Side-chain substitutions in a minibinder against UPF0102 protein FHS65_002294

The target is UPF0102 protein FHS65_002294.

Target sequence: MTPTAPDRREGRTRKGRLAHHEGHAAEWTAAVWLMLKGYQILGFRLKTRHGELDILARRGSVLAAVEVKRRATRAAAIEALGPVQHGRLVRAAGAVRKARPGLKGLTLRLDLIALAPGRLPRHIRGLAAETDLDSRYRL

Starting binder sequence: SKEERRKREIRRLKKAIKFLMKNAGPGDMPVPKSLIARLEKMIRTLESGEAEDAVDALEDLFAGA

Backbone model:
């Protein structure tokens, strides 16, 4: 695909950057949603040997490792988390809890926040439903 | 009660703004200024009584997210 003739217009690249910036805004939006639900945000983009966690949050005895997906619809965002990524996130969340002594007694839960333009966030607590879908997908 | 729920929602919104302002510093994850402004508007709407609860106010907050 050849570039368009007015390649010297710096304003054109601004639109591309805004699309990529929406991914970062999604994590802030998800964090605010969690805070409105009473969670304490413990960190963003926590790096581990098993990958990166988008958000780590706590409410009561629960430690939530939260993945954030933004798509055109909330359903597409939910489907974006596949079983390979799920496995990596479980291992990454375990590593984060082990590395932080104050978190050892908390119950680890892997969550998804699905975002779509014009819709309220959908917070899926615990990924057992995705495990069920994965085990029954062939039918 | 409805009044206790409304006060709790406002308190949580104020905490969210403080969190965003505290984290407005450097990093590869800049805080969107429009989000802070939307949260401030939501608080004003709840305090003025224009919205009965956070559900009415939340749709404005996340409509552009």
């Amino acid at each position: 695909m050849t570039p368009t003739a007015p390649d010297r217009r710096e304003g054109r690249t601004r639109k591309g950057r805004l699309a990529h910036h929406e991914g970062h805004a999604a994590e802030w939006t998800a964090a605010v949603w969690l805070m409105l639900k009473g969670y304490q945000i413990l960190g963003f983009r926590l790096k581990t040997r098993h990958g990166e966690l988008d958000i780590l949050a706590r409410r009561g005895s629960v430690l939530a490792a939260v993945e954030v997906k933004r798509r055109a619809t909330r359903a597409a965002a939910i489907e974006a988390l596949g079983p390979v990524q799920h496995g990596r996130l479980v291992r990454a969340a375990g590593a984060v809890r082990k590395a932080r002594p104050g978190l050892k007694g908390l119950t680890l839960r892997l969550d998804l926040i699905a975002l779509a333009p014009g819709r309220l966030p959908r917070h899926i607590r615990g990924l057992a439903a995705e495990t069920d879908l994965d085990s029954r997908y062939r039918l | 009660s409805k009044e206790e729920r409304r006060k709790r929602e406002i308190r949580r919104l104020k905490k969210a703004i403080k969190f965003l302002m505290k984290n407005a510093g450097p990093g590869d994850m800049p805080v969107p200024k429009s989000l802070i402004a939307r949260l401030e508007k939501m608080i004003r709407t709840l305090e003025s009584g224009e919205a009965e609860d956070a559900v009415d106010a939340l749709e404005d907050l996340f409509a552009g997210a």

All structures and binding outcomes described here are computed predictions, and none comes from an assay.

1. The first mutant has leucine in place of Phe19, in helix 1 of the binder. Predicted affinity is far lower than for its parent, the starting design. The phenylalanine rests against target Trp28, Met35, Ile41 and Phe44, whereas the mutant cannot be placed reliably on the target. Leucine is also hydrophobic, so this patch probably needs the breadth of a flat aromatic ring.

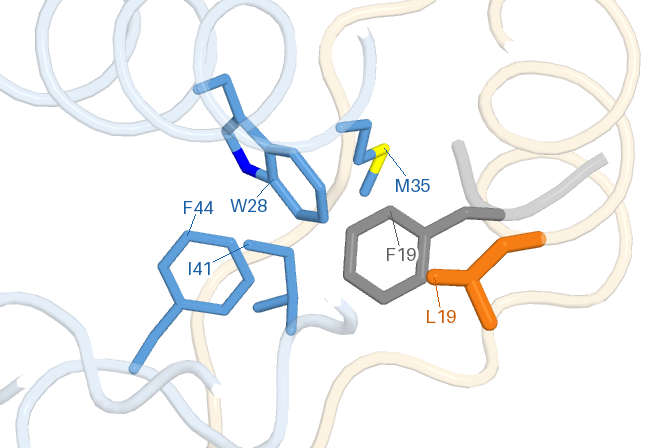
Leucine in place of binder Phe19, with the old side chain gray, the new one orange and target Trp28, Met35, Ile41 and Phe44 blue. These views use one predicted model apiece and draw its polar contacts as dashes; the text follows the consensus of the predictions, so the two can differ.

2. This mutant combines serine in place of Lys15, leucine in place of Asp28, and valine in place of both Leu35 and Ala63. It comes out far behind in the prediction. Binder Leu35, in helix 2, lies against target Trp28 and Val32, while the other replaced residues only graze the target. Shortening that leucine is a plausible cause, but the mutant has no dependable bound structure and no substitution is isolated.

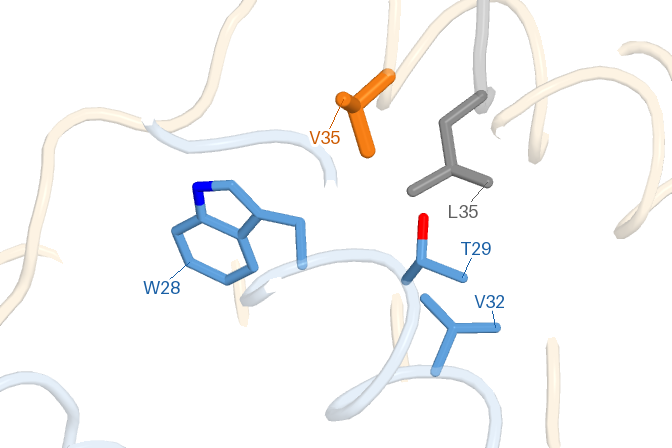
Valine in place of binder Leu35, with target Trp28, Thr29 and Val32.

3. Valine in place of Pro32, in helix 2, is predicted to boost binding greatly. The proline touches target Ala25 and Trp28, and the valine keeps only Trp28. Elsewhere, binder Phe19 gains target Ala31, and binder Asp28 meets target Trp28 and hydrogen-bonds to His24. Binder Met29 gives up target Glu27, Trp28 and Phe44. The benefit may therefore be indirect, with the preceding loop resettling once the rigid proline is gone. This mutant becomes the parent.

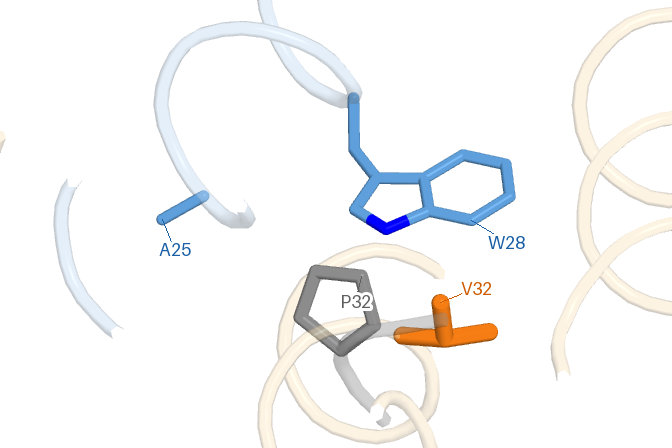
Valine in place of binder Pro32, with target Ala25 and Trp28.

4. Glutamate in place of Phe19 is predicted to be severely damaging. The ring spans target Trp28, Ala31, Met35, Ile41 and Phe44, but glutamate reaches only Met35. A carboxylate is costly to remove from water and probably suits this nonpolar surface poorly. A new contact between binder Val31 and target Trp28 does not make up the loss.

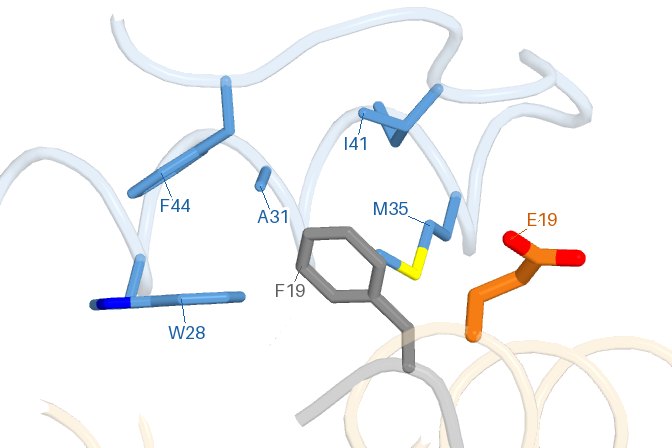
Glutamate in place of binder Phe19, with target Trp28, Ala31, Met35, Ile41 and Phe44.

5. With valine in place of Phe19, the mutant is inferior by the score. Valine keeps target Met35 and Phe44 but loses Trp28, Ala31 and Ile41, while binder Asn23 also comes to touch Phe44. As with leucine, nonpolar character alone seems insufficient without the ring's reach.

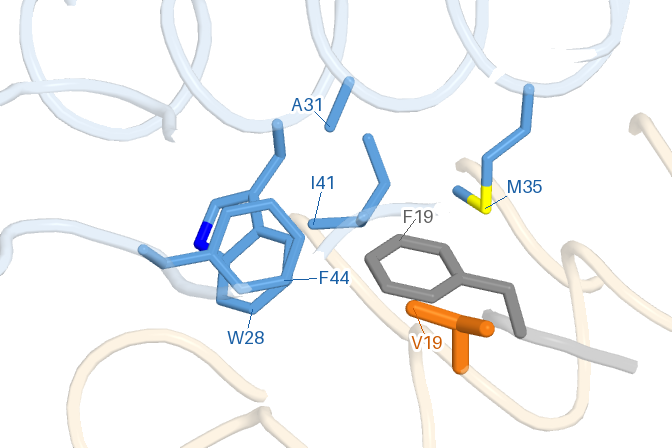
Valine in place of binder Phe19, with target Trp28, Ala31, Met35, Ile41 and Phe44.

6. The next mutant carries leucine in place of Ala16, isoleucine in place of Phe19, and tryptophan in place of both Ala24 and Ala65. Predicted affinity is much lower. In the parent, Ala16 sits against target Met35, Ala24 against target Trp28, and the terminal Ala65 at the fringe of the site. No trustworthy complex emerges for the mutant. Crowding at the alanine positions and loss of the Phe19 ring could both contribute.

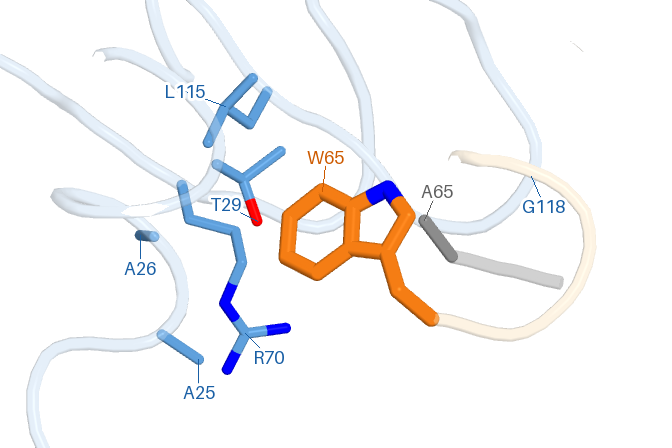
Tryptophan in place of binder Ala65, with target Ala25, Ala26, Thr29, Arg70, Leu115 and Gly118.

7. Asparagine in place of Asp28, leucine in place of Glu59, tryptophan in place of Phe62 and tyrosine in place of Ala65 together come out behind in the prediction. The neutral asparagine stays against target Trp28 but lacks the aspartate's salt bridge to Arg45 and hydrogen bond to His24. Binder Val32 also leaves target Trp28. In helix 3, Leu59 and Trp62 keep their predecessors' partners, while the terminal Tyr65 finds no lasting one. The lost polar contacts may matter, though their effect is not isolated.

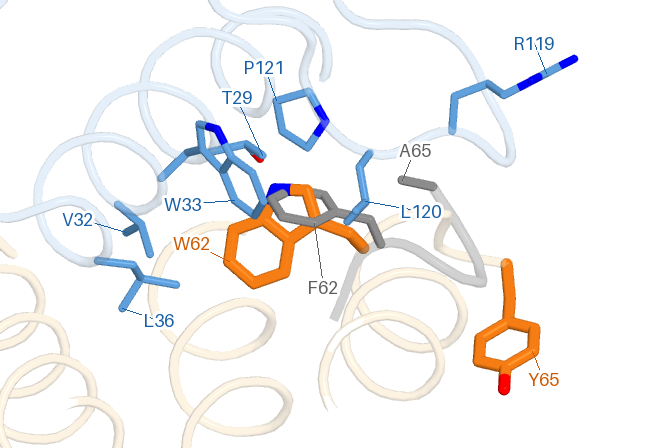
Tryptophan in place of binder Phe62 and tyrosine in place of Ala65, with target Thr29, Val32, Trp33, Leu36, Arg119, Leu120 and Pro121.

8. Glycine in place of Ala65 is predicted to be tolerated, with essentially no change. The alanine only brushes target Arg70 and the loop from Ala116 to Gly118, and glycine makes no persistent contact. The methyl group apparently contributes little, and the parent is retained.

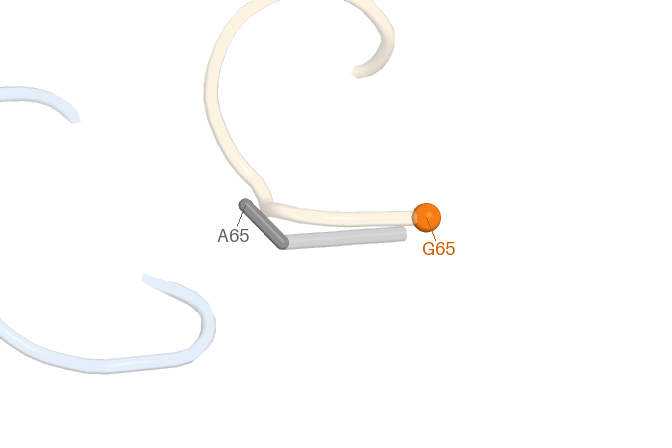
Glycine in place of binder Ala65, with the old binder superimposed on the new pose.

9. Leucine in place of Phe62, in helix 3, comes out about level in the prediction. The ring contacts target Thr29, Trp33, Leu120 and Pro121, whereas leucine touches only Leu120. Those lost contacts evidently count for little, in contrast to the result of the same exchange at binder position 19. A residue with many neighbors is not necessarily essential. The parent keeps Phe62.

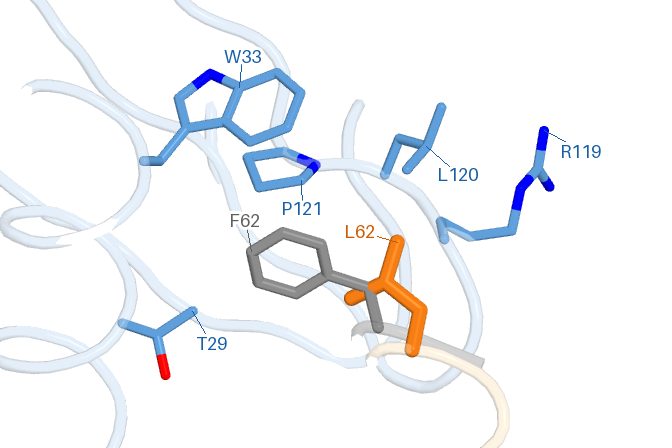
Leucine in place of binder Phe62, with target Thr29, Trp33, Arg119, Leu120 and Pro121.

10. This mutant has valine in place of both Leu13 and Leu35, proline in place of Asp28, and aspartate in place of Leu61. It is far inferior by the score. Binder Val13 still meets target Leu36, but Pro28 loses the aspartate's contacts and Val35 no longer reaches target Trp28. Binder Asp61, at a previously unengaged position, gains a hydrogen bond to target Trp33 and a salt bridge to Lys37. The binder shifts, however, and its losses include the hydrogen bond from Arg12 to the backbone of target Leu36. The new polar pairs seem unable to offset the disturbed fit.

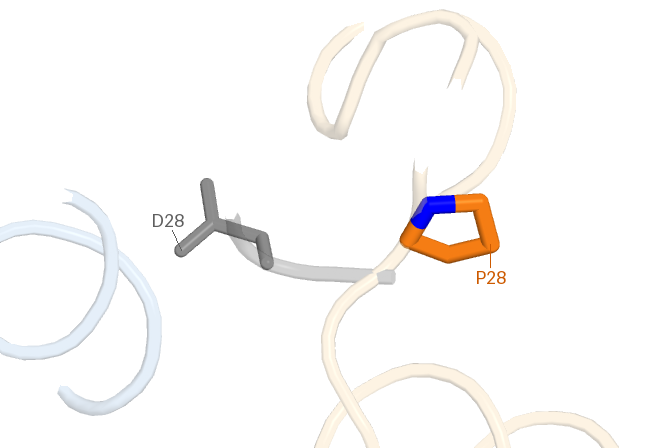
Proline in place of binder Asp28, with the old binder superimposed on the new pose.

11. With valine in place of Ala65, predicted affinity is about unchanged. Where alanine only skims the surface, valine rests on target Thr29 and its backbone hydrogen-bonds to target Arg70. The added contacts bring no evident benefit, perhaps because a chain end is mobile, and the substitution is not carried forward.

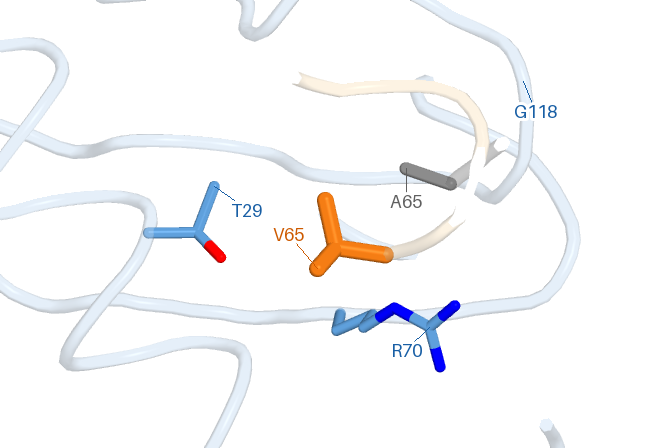
Valine in place of binder Ala65, with target Thr29, Arg70 and Gly118.

12. Tryptophan in place of Arg12, leucine in place of Phe19, proline in place of Leu58 and glutamine in place of Glu59 are together predicted to diminish binding sharply. The modelled complex is too uncertain to assign new contacts. In the parent, Arg12 hydrogen-bonds to the backbone of target Leu36, Leu58 lies on target Trp33 and Leu36, and Glu59 on target Leu120. Leucine at position 19 could suffice as a cause, given the first mutant, and proline may also distort helix 3.

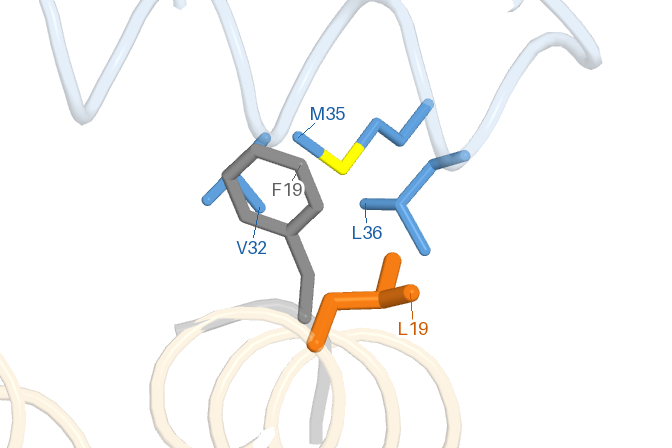
Leucine in place of binder Phe19, with the old binder superimposed on the new pose beside target Val32, Met35 and Leu36.

13. A mutant with tyrosine in place of Lys15, valine in place of Leu20, isoleucine in place of Val32 and asparagine in place of Met42 has lower predicted affinity. Binder Tyr15 makes fuller contact with target Met35, Ile32 stays on target Trp28, and position 42 remains unengaged. In helix 1, the shorter Val20 keeps target Trp28 but loses target Val32, and neighboring Phe19 loses target Ala31. Looser packing along this helix is one possible explanation.

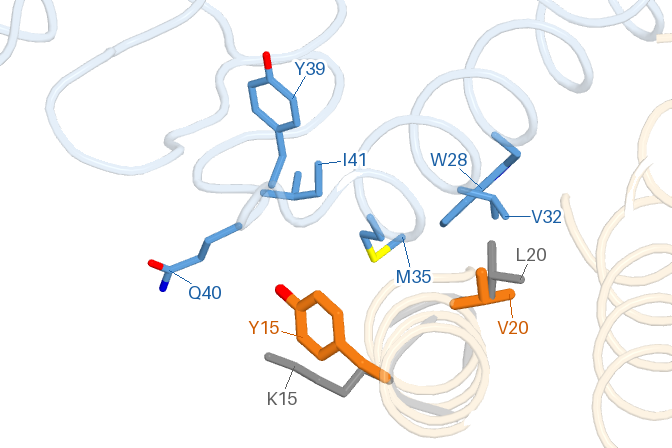
Valine in place of binder Leu20 and tyrosine in place of Lys15, with target Trp28, Val32, Met35, Tyr39, Gln40 and Ile41.

14. Serine in place of Leu13, phenylalanine in place of Val31, proline in place of Val32 and leucine in place of Ala65 are jointly predicted to be advantageous. In helix 2, binder Val31 touches only target Ala25, whereas Phe31 extends across His21, Ala25 and Trp28. The restored Pro32 stays on target Trp28, Ser13 retains only a faint contact with target Leu36, and Leu65 remains peripheral. Binder Asp28 loses its hydrogen bond to target His24. The new ring is a plausible source of the gain, but it is not tested alone. All four substitutions pass into the new parent.

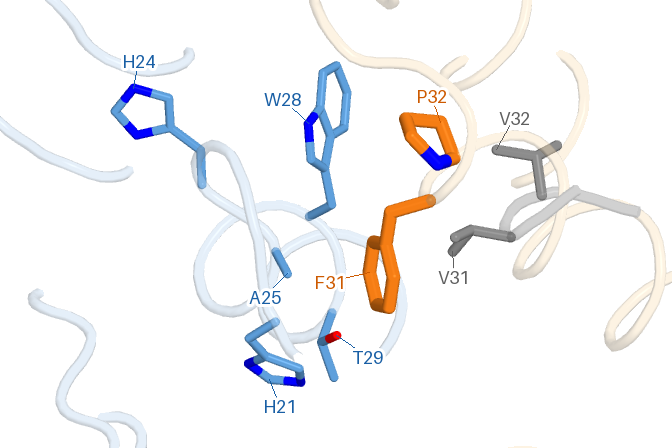
Phenylalanine in place of binder Val31 and proline in place of binder Val32, with target His21, His24, Ala25, Trp28 and Thr29.

15. Valine in place of Pro32, now made in this parent, is about equal by the score. Either residue lies against target Trp28, and binder Asp28 trades its salt bridge with target Arg45 for a hydrogen bond to Trp28. The large predicted benefit in the third mutant thus depends on context, possibly because Phe31 now steadies this region. Proline stays.

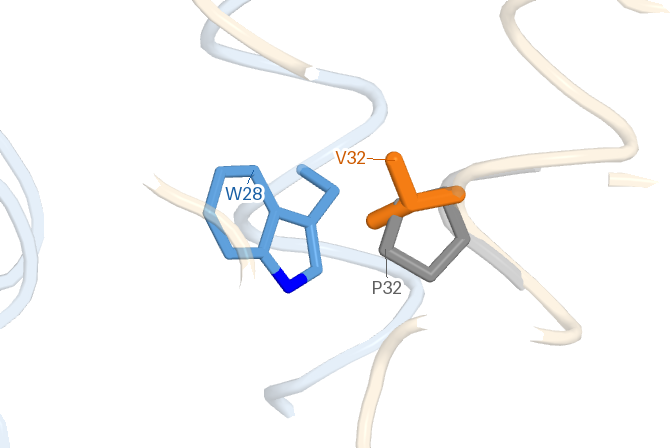
Valine in place of binder Pro32, with the old binder superimposed on the new pose beside target Trp28.

16. Isoleucine in place of Leu39, in helix 2, is predicted to be tolerated without gain. Both isomers contact target Val32, and binder Met42 picks up target Leu36 in the mutant. The position seems to accept either branching pattern, and the parent is unchanged.

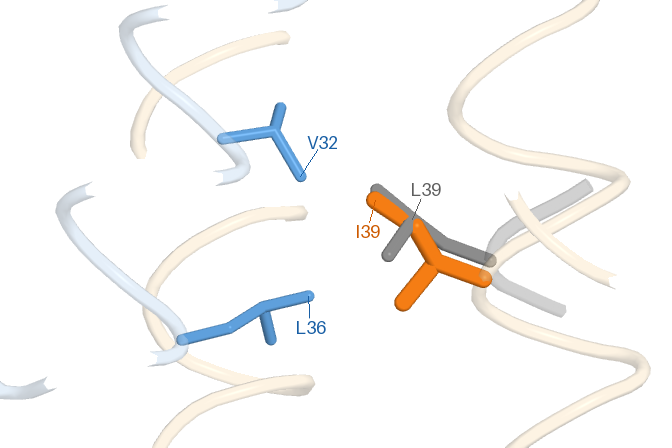
Isoleucine in place of binder Leu39, with target Val32 and Leu36.

The best design overall is mutant 14, which comes out far ahead of the start in the prediction and has a confidently modelled interface. Relative to the start, it has serine in place of Leu13, phenylalanine in place of Val31 and leucine in place of Ala65.

Final binder sequence: SKEERRKREIRRSKKAIKFLMKNAGPGDMPFPKSLIARLEKMIRTLESGEAEDAVDALEDLFAGL

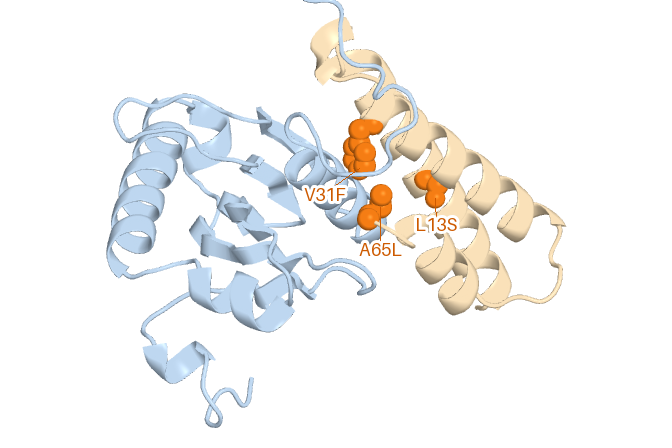
The whole final complex, with the target pale blue, the binder pale orange and the side chains that differ from the start as orange spheres.

The predictions favor a binder that covers the nonpolar surface around target Trp28, Val32 and Met35. The clearest preference is for phenylalanine at binder position 19, where leucine, valine and glutamate each lower predicted affinity. Evidence from combined substitutions, which is less certain, supports leucines at positions 20 and 35, an aromatic ring at 31, and aspartate at 28 near target Arg45. The favored design also keeps small residues at 16 and 24, Arg12 bonded to the target backbone, and Leu58 against target Trp33.

Other binder positions allow more freedom in the predictions: leucine or isoleucine at 39, phenylalanine or leucine at 62, several residues at 65 and, in the final background, proline or valine at 32. The changes to avoid are removal of the ring at 19 and, more tentatively, shortening the leucines around target Trp28, crowding the interface alanines or placing proline within helix 3.